Reading a nanobody interface with a GntR family regulator

The target is the GntR family transcriptional regulator (frlABCD operon transcriptional regulator) from Algoriphagus.

Target sequence: MKDTARYRTVQKDLRRSIIEGKYRVGDLLPSENELCSHYGIARMTVRNALSNLETEGLIERQKGKGSIVKFKRKSIELLSIKGFTEIMKGKEHKIDTVFLQAPMVSQWEDDFYWALSEMEIQAGSIFMSRIRMSGEKVIMVENTFLSNSNLTDFCEIPFINKSLFDTLIVNHDIEMTGVVQKFRAIPATEELANSLQLGVGAPILEIIRKLTTNREGFFVYSFAYCNTDDFTIEA

Starting nanobody, numbered sequentially along the chain: QLQLVESGGGLVQAGGSMRLSCAASGSISTYVMGWHRQAPGKQRELVAAISNVMIDYDDSVKGRFTISRDNTKNTVYLQMNSLKVEDTAVYYCARIEAIGRIFKIYWGQGTQVTVSS

The two are predicted to dock like this:
Amino acid sequence: MKDTARYRTVQKDLRRSIIEGKYRVGDLLPSENELCSHYGIARMTVRNALSNLETEGLIERQKGKGSIVKFKRKSIELLSIKGFTEIMKGKEHKIDTVFLQAPMVSQWEDDFYWALSEMEIQAGSIFMSRIRMSGEKVIMVENTFLSNSNLTDFCEIPFINKSLFDTLIVNHDIEMTGVVQKFRAIPATEELANSLQLGVGAPILEIIRKLTTNREGFFVYSFAYCNTDDFTIEA
Amino acid sequence: QLQLVESGGGLVQAGGSMRLSCAASGSISTYVMGWHRQAPGKQRELVAAISNVMIDYDDSVKGRFTISRDNTKNTVYLQMNSLKVEDTAVYYCARIEAIGRIFKIYWGQGTQVTVSS
Repeated sequence: MKDTARYRTVQKDLRRSIIEGKYRVGDLLPSENELCSHYGIARMTVRNALSNLETEGLIERQKGKGSIVKFKRKSIELLSIKGFTEIMKGKEHKIDTVFLQAPMVSQWEDDFYWALSEMEIQAGSIFMSRIRMSGEKVIMVENTFLSNSNLTDFCEIPFINKSLFDTLIVNHDIEMTGVVQKFRAIPATEELANSLQLGVGAPILEIIRKLTTNREGFFVYSFAYCNTDDFTIEA
Repeated sequence: QLQLVESGGGLVQAGGSMRLSCAASGSISTYVMGWHRQAPGKQRELVAAISNVMIDYDDSVKGRFTISRDNTKNTVYLQMNSLKVEDTAVYYCARIEAIGRIFKIYWGQGTQVTVSS
């Protein structure tokens, strides 16, 4: 009982350190002996925590060298923005993210695209909105909804790496396990055209996502509207 | 009709400090306010953003720059400390107005900051 709680603490602390970048890919974690001393726990307990981190794909244990950081980002978490000119000329586009609306407790919309369970409806939602910019050009707006259930201090605590997914796994033990994605070309309405700095009727890529998680009945929903004049979205 | 007027830029030596101001002709209290910068030959990039519920900084300025606001004066500030030559840029104020799920960005004219070695 005591060792089970302590092993989870060690696992969480190390995971946080890896995801936050204290340990980068190729770095060595502290040795088992160092971890035993630091946390005041048995060697088997440390080994269990490290074994779980290896199973998660965050480290690789190597005989005689220790635990080497092997951070991997799951493909379902990423939508990558690529500039046509950058691809052909090797230039790097800097993409900035700005919160239009920080996470806040809200209610589900009456005409929400996805079917919601009664539990999700009764819990209410957490809503947030972000934009991605290249220079002064807005490339994407993404509206994200999740159930307001069992997410202690989610709206009060800053995101880890400005990442919803990193925050959910580190702070709440919620990992994305799958996704249903739908893609549509739609004509820009006046409002979307203004927001994305396009002409009315210009083509907009709409991306509608429902992400499944390791927490039964808990999903992350997002709706993204993308200006793809000079950029592509890679999934 | 919203106007954003930046001021406080100029020449400063590396290691020095400078405070930028952005006076808005309308309310800022319910919007996301931001500072962006554009170095010679580079794209405009986010420096810092502030709203009712969050403050966010680019990693390159964390610990050195502080964004703040005075809602009664409709003014947002950027305190820049420990300035480096690479901080040389035109600094732009922005107000991001969300209307439902749609938004509009208002930009200022910019103020030049030059950091000499």

All structures here, and all verdicts on whether an edit strengthens, weakens or preserves binding, are computed rather than measured.

What does D58Q do to the starting nanobody, our first parent sequence? Asp58, in the binder's CDR2 loop, forms a salt bridge with target Lys94 but also lies near the like charge of target Asp96.

Prediction: The design is predicted to bind worse, so Asp58 stays. No reliable pose emerges, but the attraction to Lys94 probably matters more than any repulsion that neutral glutamine relieves.

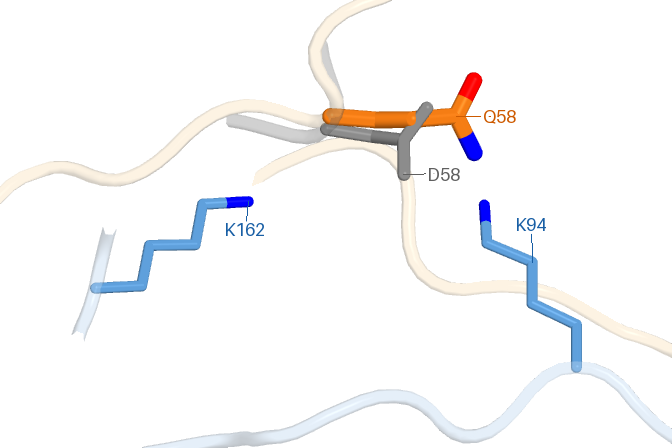
D58Q is shown with the old side chain in gray, the new one in orange, and target Lys94 and Lys162 in blue. These views use one predicted model apiece and draw its polar contacts as dashes; the text goes by what most predictions agree on, which may be fewer bonds.

How does F103Q fare? Phe103, in CDR3, rests against target Leu100, Ile131, Val138, Val141 and Ser195, and its backbone hydrogen bonds to Ser195.

Prediction: The modelled interaction gets much weaker, and the edit is dropped. The binder cannot be placed with confidence. A polar amide is presumably a poor substitute for an aromatic ring among these hydrophobic strand residues.

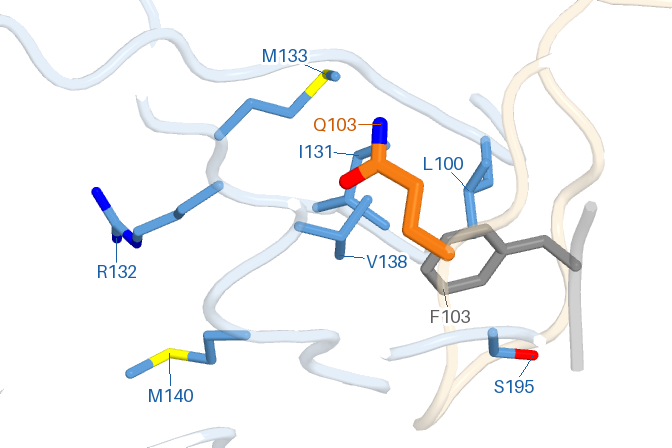
F103Q is laid onto the parent's pose, with target Leu100, Ile131, Arg132, Met133, Val138, Met140 and Ser195.

What about F103S, which puts a small hydroxyl side chain where the ring meets that same patch?

Prediction: This design is expected to be a weaker binder, and Phe103 remains. Serine keeps the backbone bond to target Ser195 but packs only against Leu100. Elsewhere, binder Ala98 gains contact with Leu100, while binder Gln43 loses its hydrogen bond to target Ser134. Serine likely leaves too much of the patch uncovered.

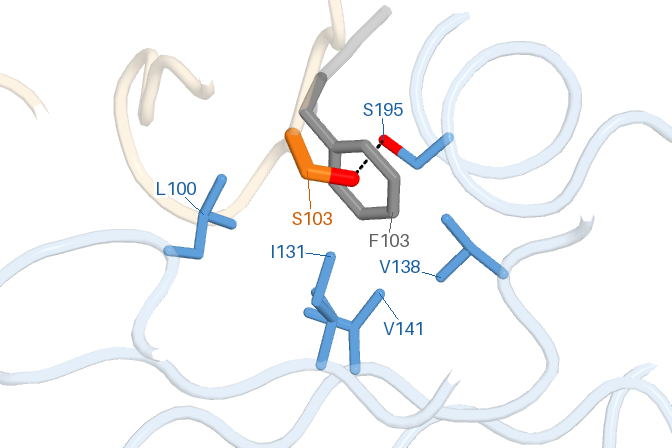
F103S is shown with target Leu100, Ile131, Val138, Val141 and Ser195.

What happens with V53M? Val53, in CDR2, only grazes Ala102 in a target loop.

Prediction: The design is predicted to bind better, and V53M enters the parent sequence. Methionine now packs against Ala102, suggesting that its longer, flexible side chain closes a gap that valine leaves open.

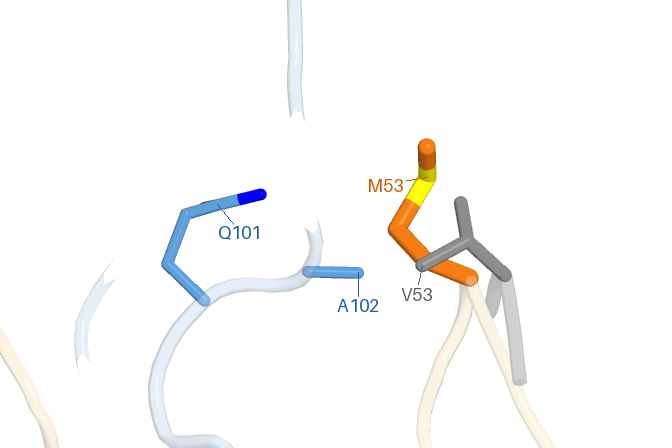
V53M is shown beside target Gln101 and Ala102.

How does F103H compare with this parent sequence? It exchanges the ring lying on target Leu100, Ile131, Val138, Val141 and Ser195 for a different aromatic ring.

Prediction: The modelled interaction gets weaker, so phenylalanine stays. Histidine retains most contacts and adds a hydrogen bond to the backbone of Ser195, but loses Val141. The added bond apparently cannot compensate for a smaller, more polar ring.

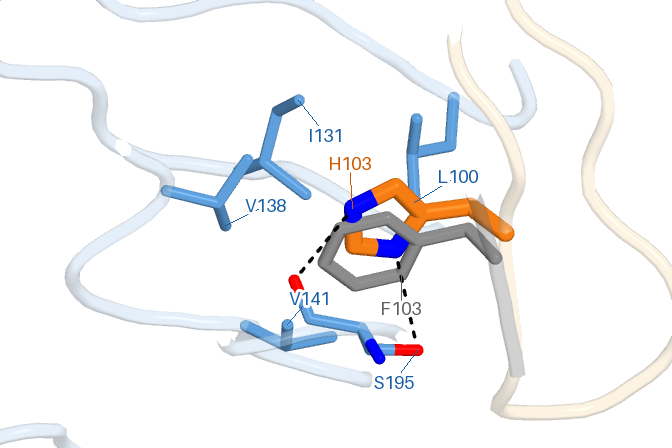
F103H is shown among target Leu100, Ile131, Val138, Val141 and Ser195.

What follows from A98R? Ala98, in the binder's CDR3, sets its methyl group against target Leu100.

Prediction: The design is predicted to bind about as well, and the parent sequence is unchanged. Arginine lies against target Phe127 instead of Leu100, so one contact may simply offset the other.

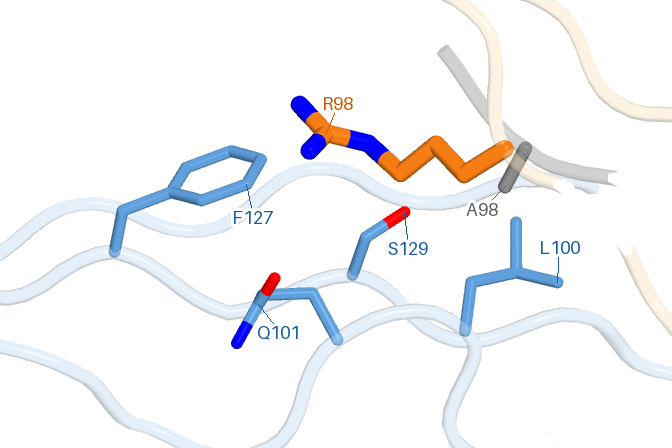
A98R is shown with target Leu100, Gln101, Phe127 and Ser129.

What is the effect of I96M? Binder Ile96, in CDR3, sits against Val98 and Leu100 on a target strand.

Prediction: A weaker binder is expected, and the edit is set aside. Methionine touches the same residues, so the contacts do not explain the result. Holding its more flexible chain in place may carry a cost.

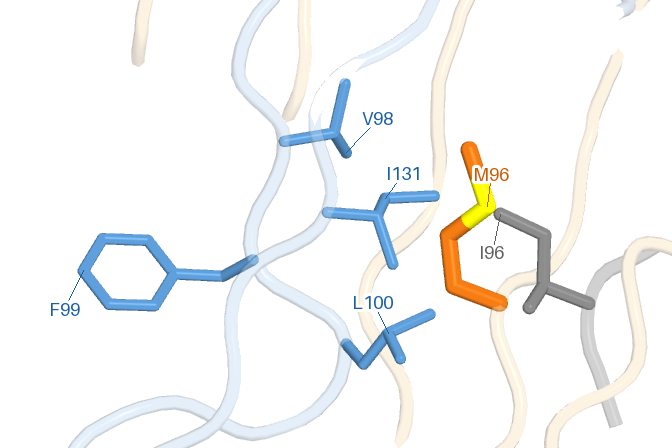
I96M is shown with target Val98, Phe99, Leu100 and Ile131.

And I96V, which keeps the branching of the side chain facing target Val98 and Leu100 but has one carbon fewer?

Prediction: This design is predicted to bind much worse, and Ile96 is retained. Valine still meets Leu100 but no longer reaches Val98, which suggests that this position needs enough length to cover that part of the strand.

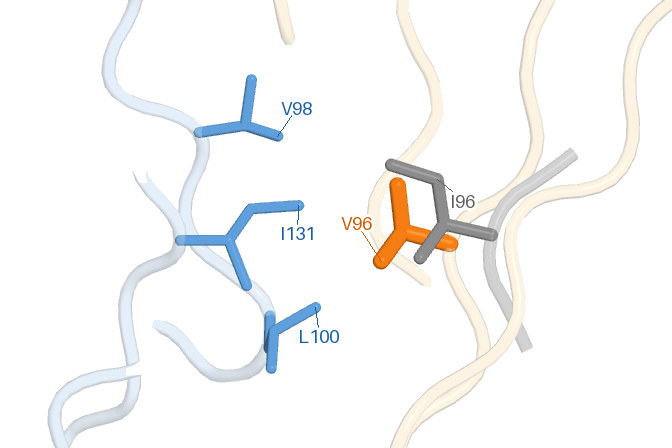
I96V is shown beside target Val98, Leu100 and Ile131.

Where does D58I lead? It places a hydrocarbon side chain where binder Asp58 pairs with target Lys94, close to target Asp96.

Prediction: The modelled interaction gets far weaker, so aspartate stays. There is no dependable pose to inspect. Like glutamine, isoleucine cannot form the salt bridge, and its lack of any polar group may suit these charged surroundings even less.

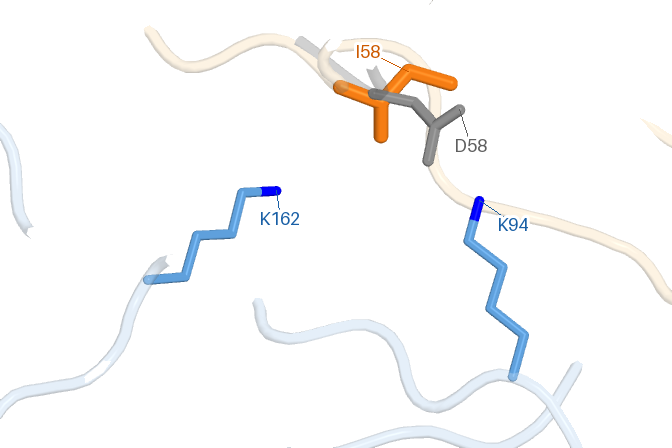
D58I is shown with target Lys94 and Lys162.

What does D56Y+R101G do? Asp56, in CDR2, lies against target Lys162 and forms a salt bridge with it. Arg101, in CDR3, forms a salt bridge with target Glu109 and touches Asn143.

Prediction: The design is expected to be a much weaker binder, and neither edit is kept. Its pose is uncertain. Removing the charge pairs is a plausible cause, though the share of each edit cannot be separated.

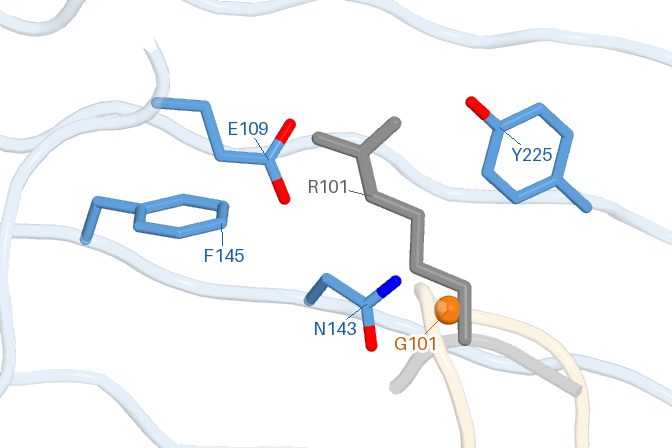
R101G is shown with target Glu109, Asn143, Phe145 and Tyr225.

How does the interface respond to V32F? Val32, in CDR1, rests on target Leu100.

Prediction: The design is predicted to bind far worse, leaving Val32 in place. Phenylalanine contacts target Val98 and Phe99 instead of Leu100. The ring may be too bulky for valine's space, disturbing the fit along this strand.

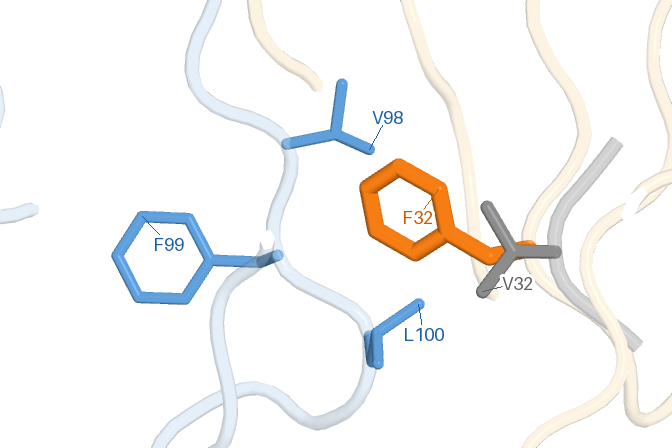
V32F is shown beside target Val98, Phe99 and Leu100.

What comes of F103L+I105W, both in CDR3? Phe103 covers the target patch around Leu100, Ile131 and Val138, while Ile105 leans on target Met133.

Prediction: The modelled interaction gets much weaker, and both edits are discarded. No trustworthy placement is found. Leucine may underfill the patch, or tryptophan may crowd Met133, but neither edit is tested alone.

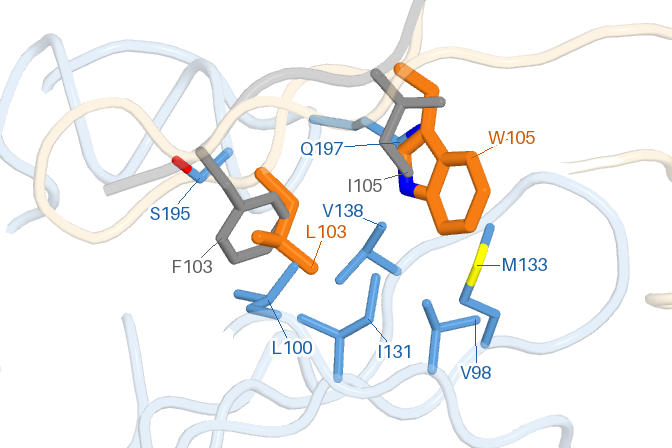
F103L+I105W is laid onto the parent's pose, with target Val98, Leu100, Ile131, Met133, Val138, Ser195 and Gln197.

What comes of another CDR3 pair, I96Y+I102G? Ile96 contacts target Val98 and Leu100, and Ile102 lies against Glu191 on a target helix.

Prediction: This design is expected to be a stronger binder, and both edits join V53M in the parent sequence. Tyr96 keeps the Val98 and Leu100 contacts, Gly102 only brushes target Glu191 and Ser195, and binder Trp107 loses contact with target Glu136. Tyrosine may cover the strand more fully, or glycine may let the loop settle beside binder Phe103. The credit cannot be assigned to either.

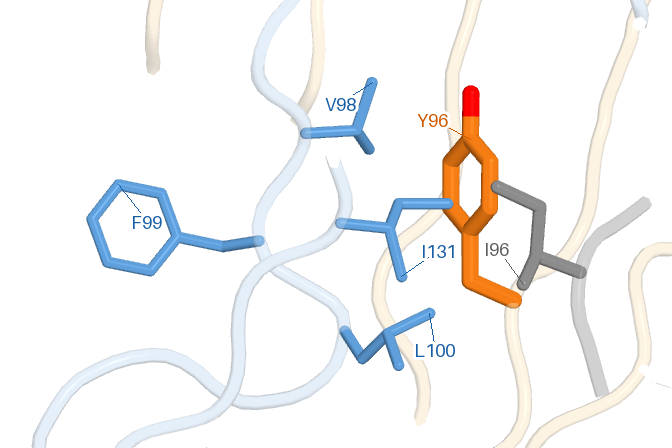
I96Y is shown with target Val98, Phe99, Leu100 and Ile131.

How does F103K behave in this altered loop? A flexible, positively charged chain replaces the ring that meets target Leu100, Ile131, Val138, Val141 and Ser195.

Prediction: The design is predicted to bind much worse, so Phe103 is kept. Lysine makes only glancing contact with target Asn194, and the packing and the backbone bond to Ser195 are gone. Burying a charge in this hydrophobic patch is probably too costly.

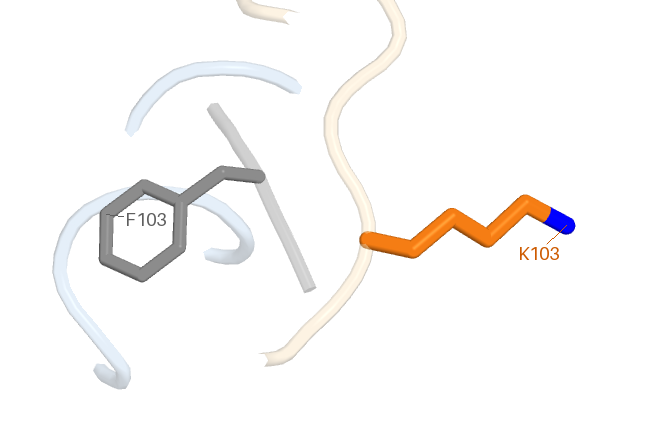
F103K is shown with the old binder laid onto the new pose, where no target residue is near enough to be drawn.

What does I105L change? Ile105, in CDR3, sits against target Met133, and leucine has the same size with a different branch point.

Prediction: The modelled interaction gets stronger, and I105L is carried forward. Leu105 itself only skims target Met133, Glu136, Val138 and Gln197. However, binder His36 and Tyr96 now pack against Met133, and binder Met53 reaches target Met104, while Tyr96 leaves Leu100. The benefit therefore seems indirect, arising from how other residues settle.

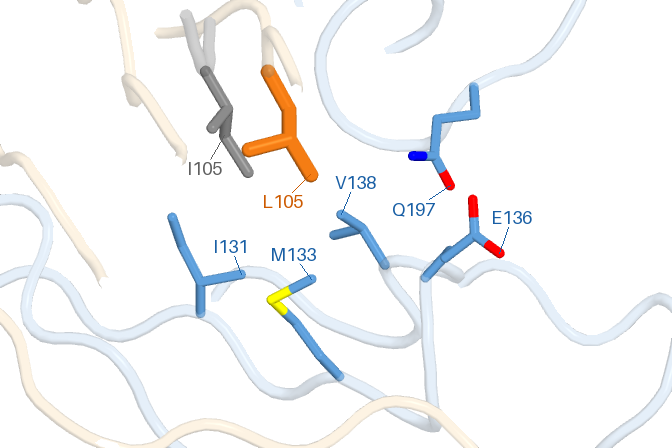
I105L is shown with target Ile131, Met133, Glu136, Val138 and Gln197.

The best design overall carries V53M+I96Y+I102G+I105L. It is predicted to bind far better than the starting nanobody, and its interface is modelled with confidence.

Final sequence: QLQLVESGGGLVQAGGSMRLSCAASGSISTYVMGWHRQAPGKQRELVAAISNMMIDYDDSVKGRFTISRDNTKNTVYLQMNSLKVEDTAVYYCARYEAIGRGFKLYWGQGTQVTVSS

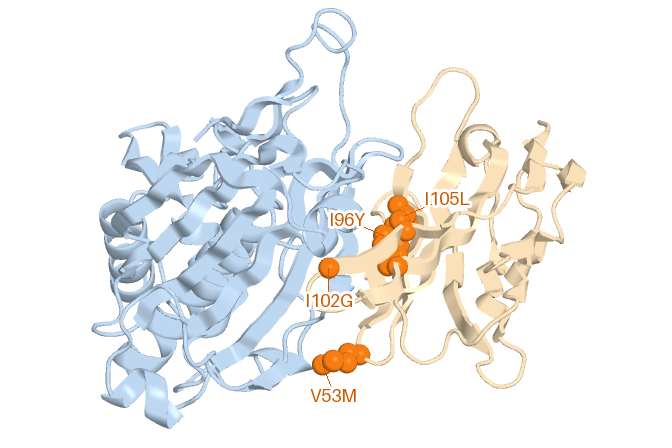
The whole final complex is shown with the target in pale blue, the binder in pale orange, and the side chains that differ from the start as orange spheres.

Against this target, the predictions favor a closely fitted hydrophobic center bordered by complementary charges. Binder position 103 does best with phenylalanine, its ring on target Leu100, Ile131 and Val138 and its backbone bonded to Ser195. Position 96 favors reach toward target Val98, with isoleucine ahead of valine or methionine, and tyrosine better still when paired with Gly102. Methionine suits position 53 beside target Ala102, leucine suits 105, and compact valine suits 32.

Around this center, the favored design keeps salt bridges from binder Asp58 to target Lys94, Asp56 to Lys162, and Arg101 to Glu109, although Asp56 and Arg101 are tested only together. Binder framework residues, including Arg44, Glu45, Leu46 and Trp107, also meet the target, but their importance is untested. The predictions argue against small, polar or charged side chains at 103, a shorter one at 96, a bulky ring at 32, and removal of the charges that pair with the target.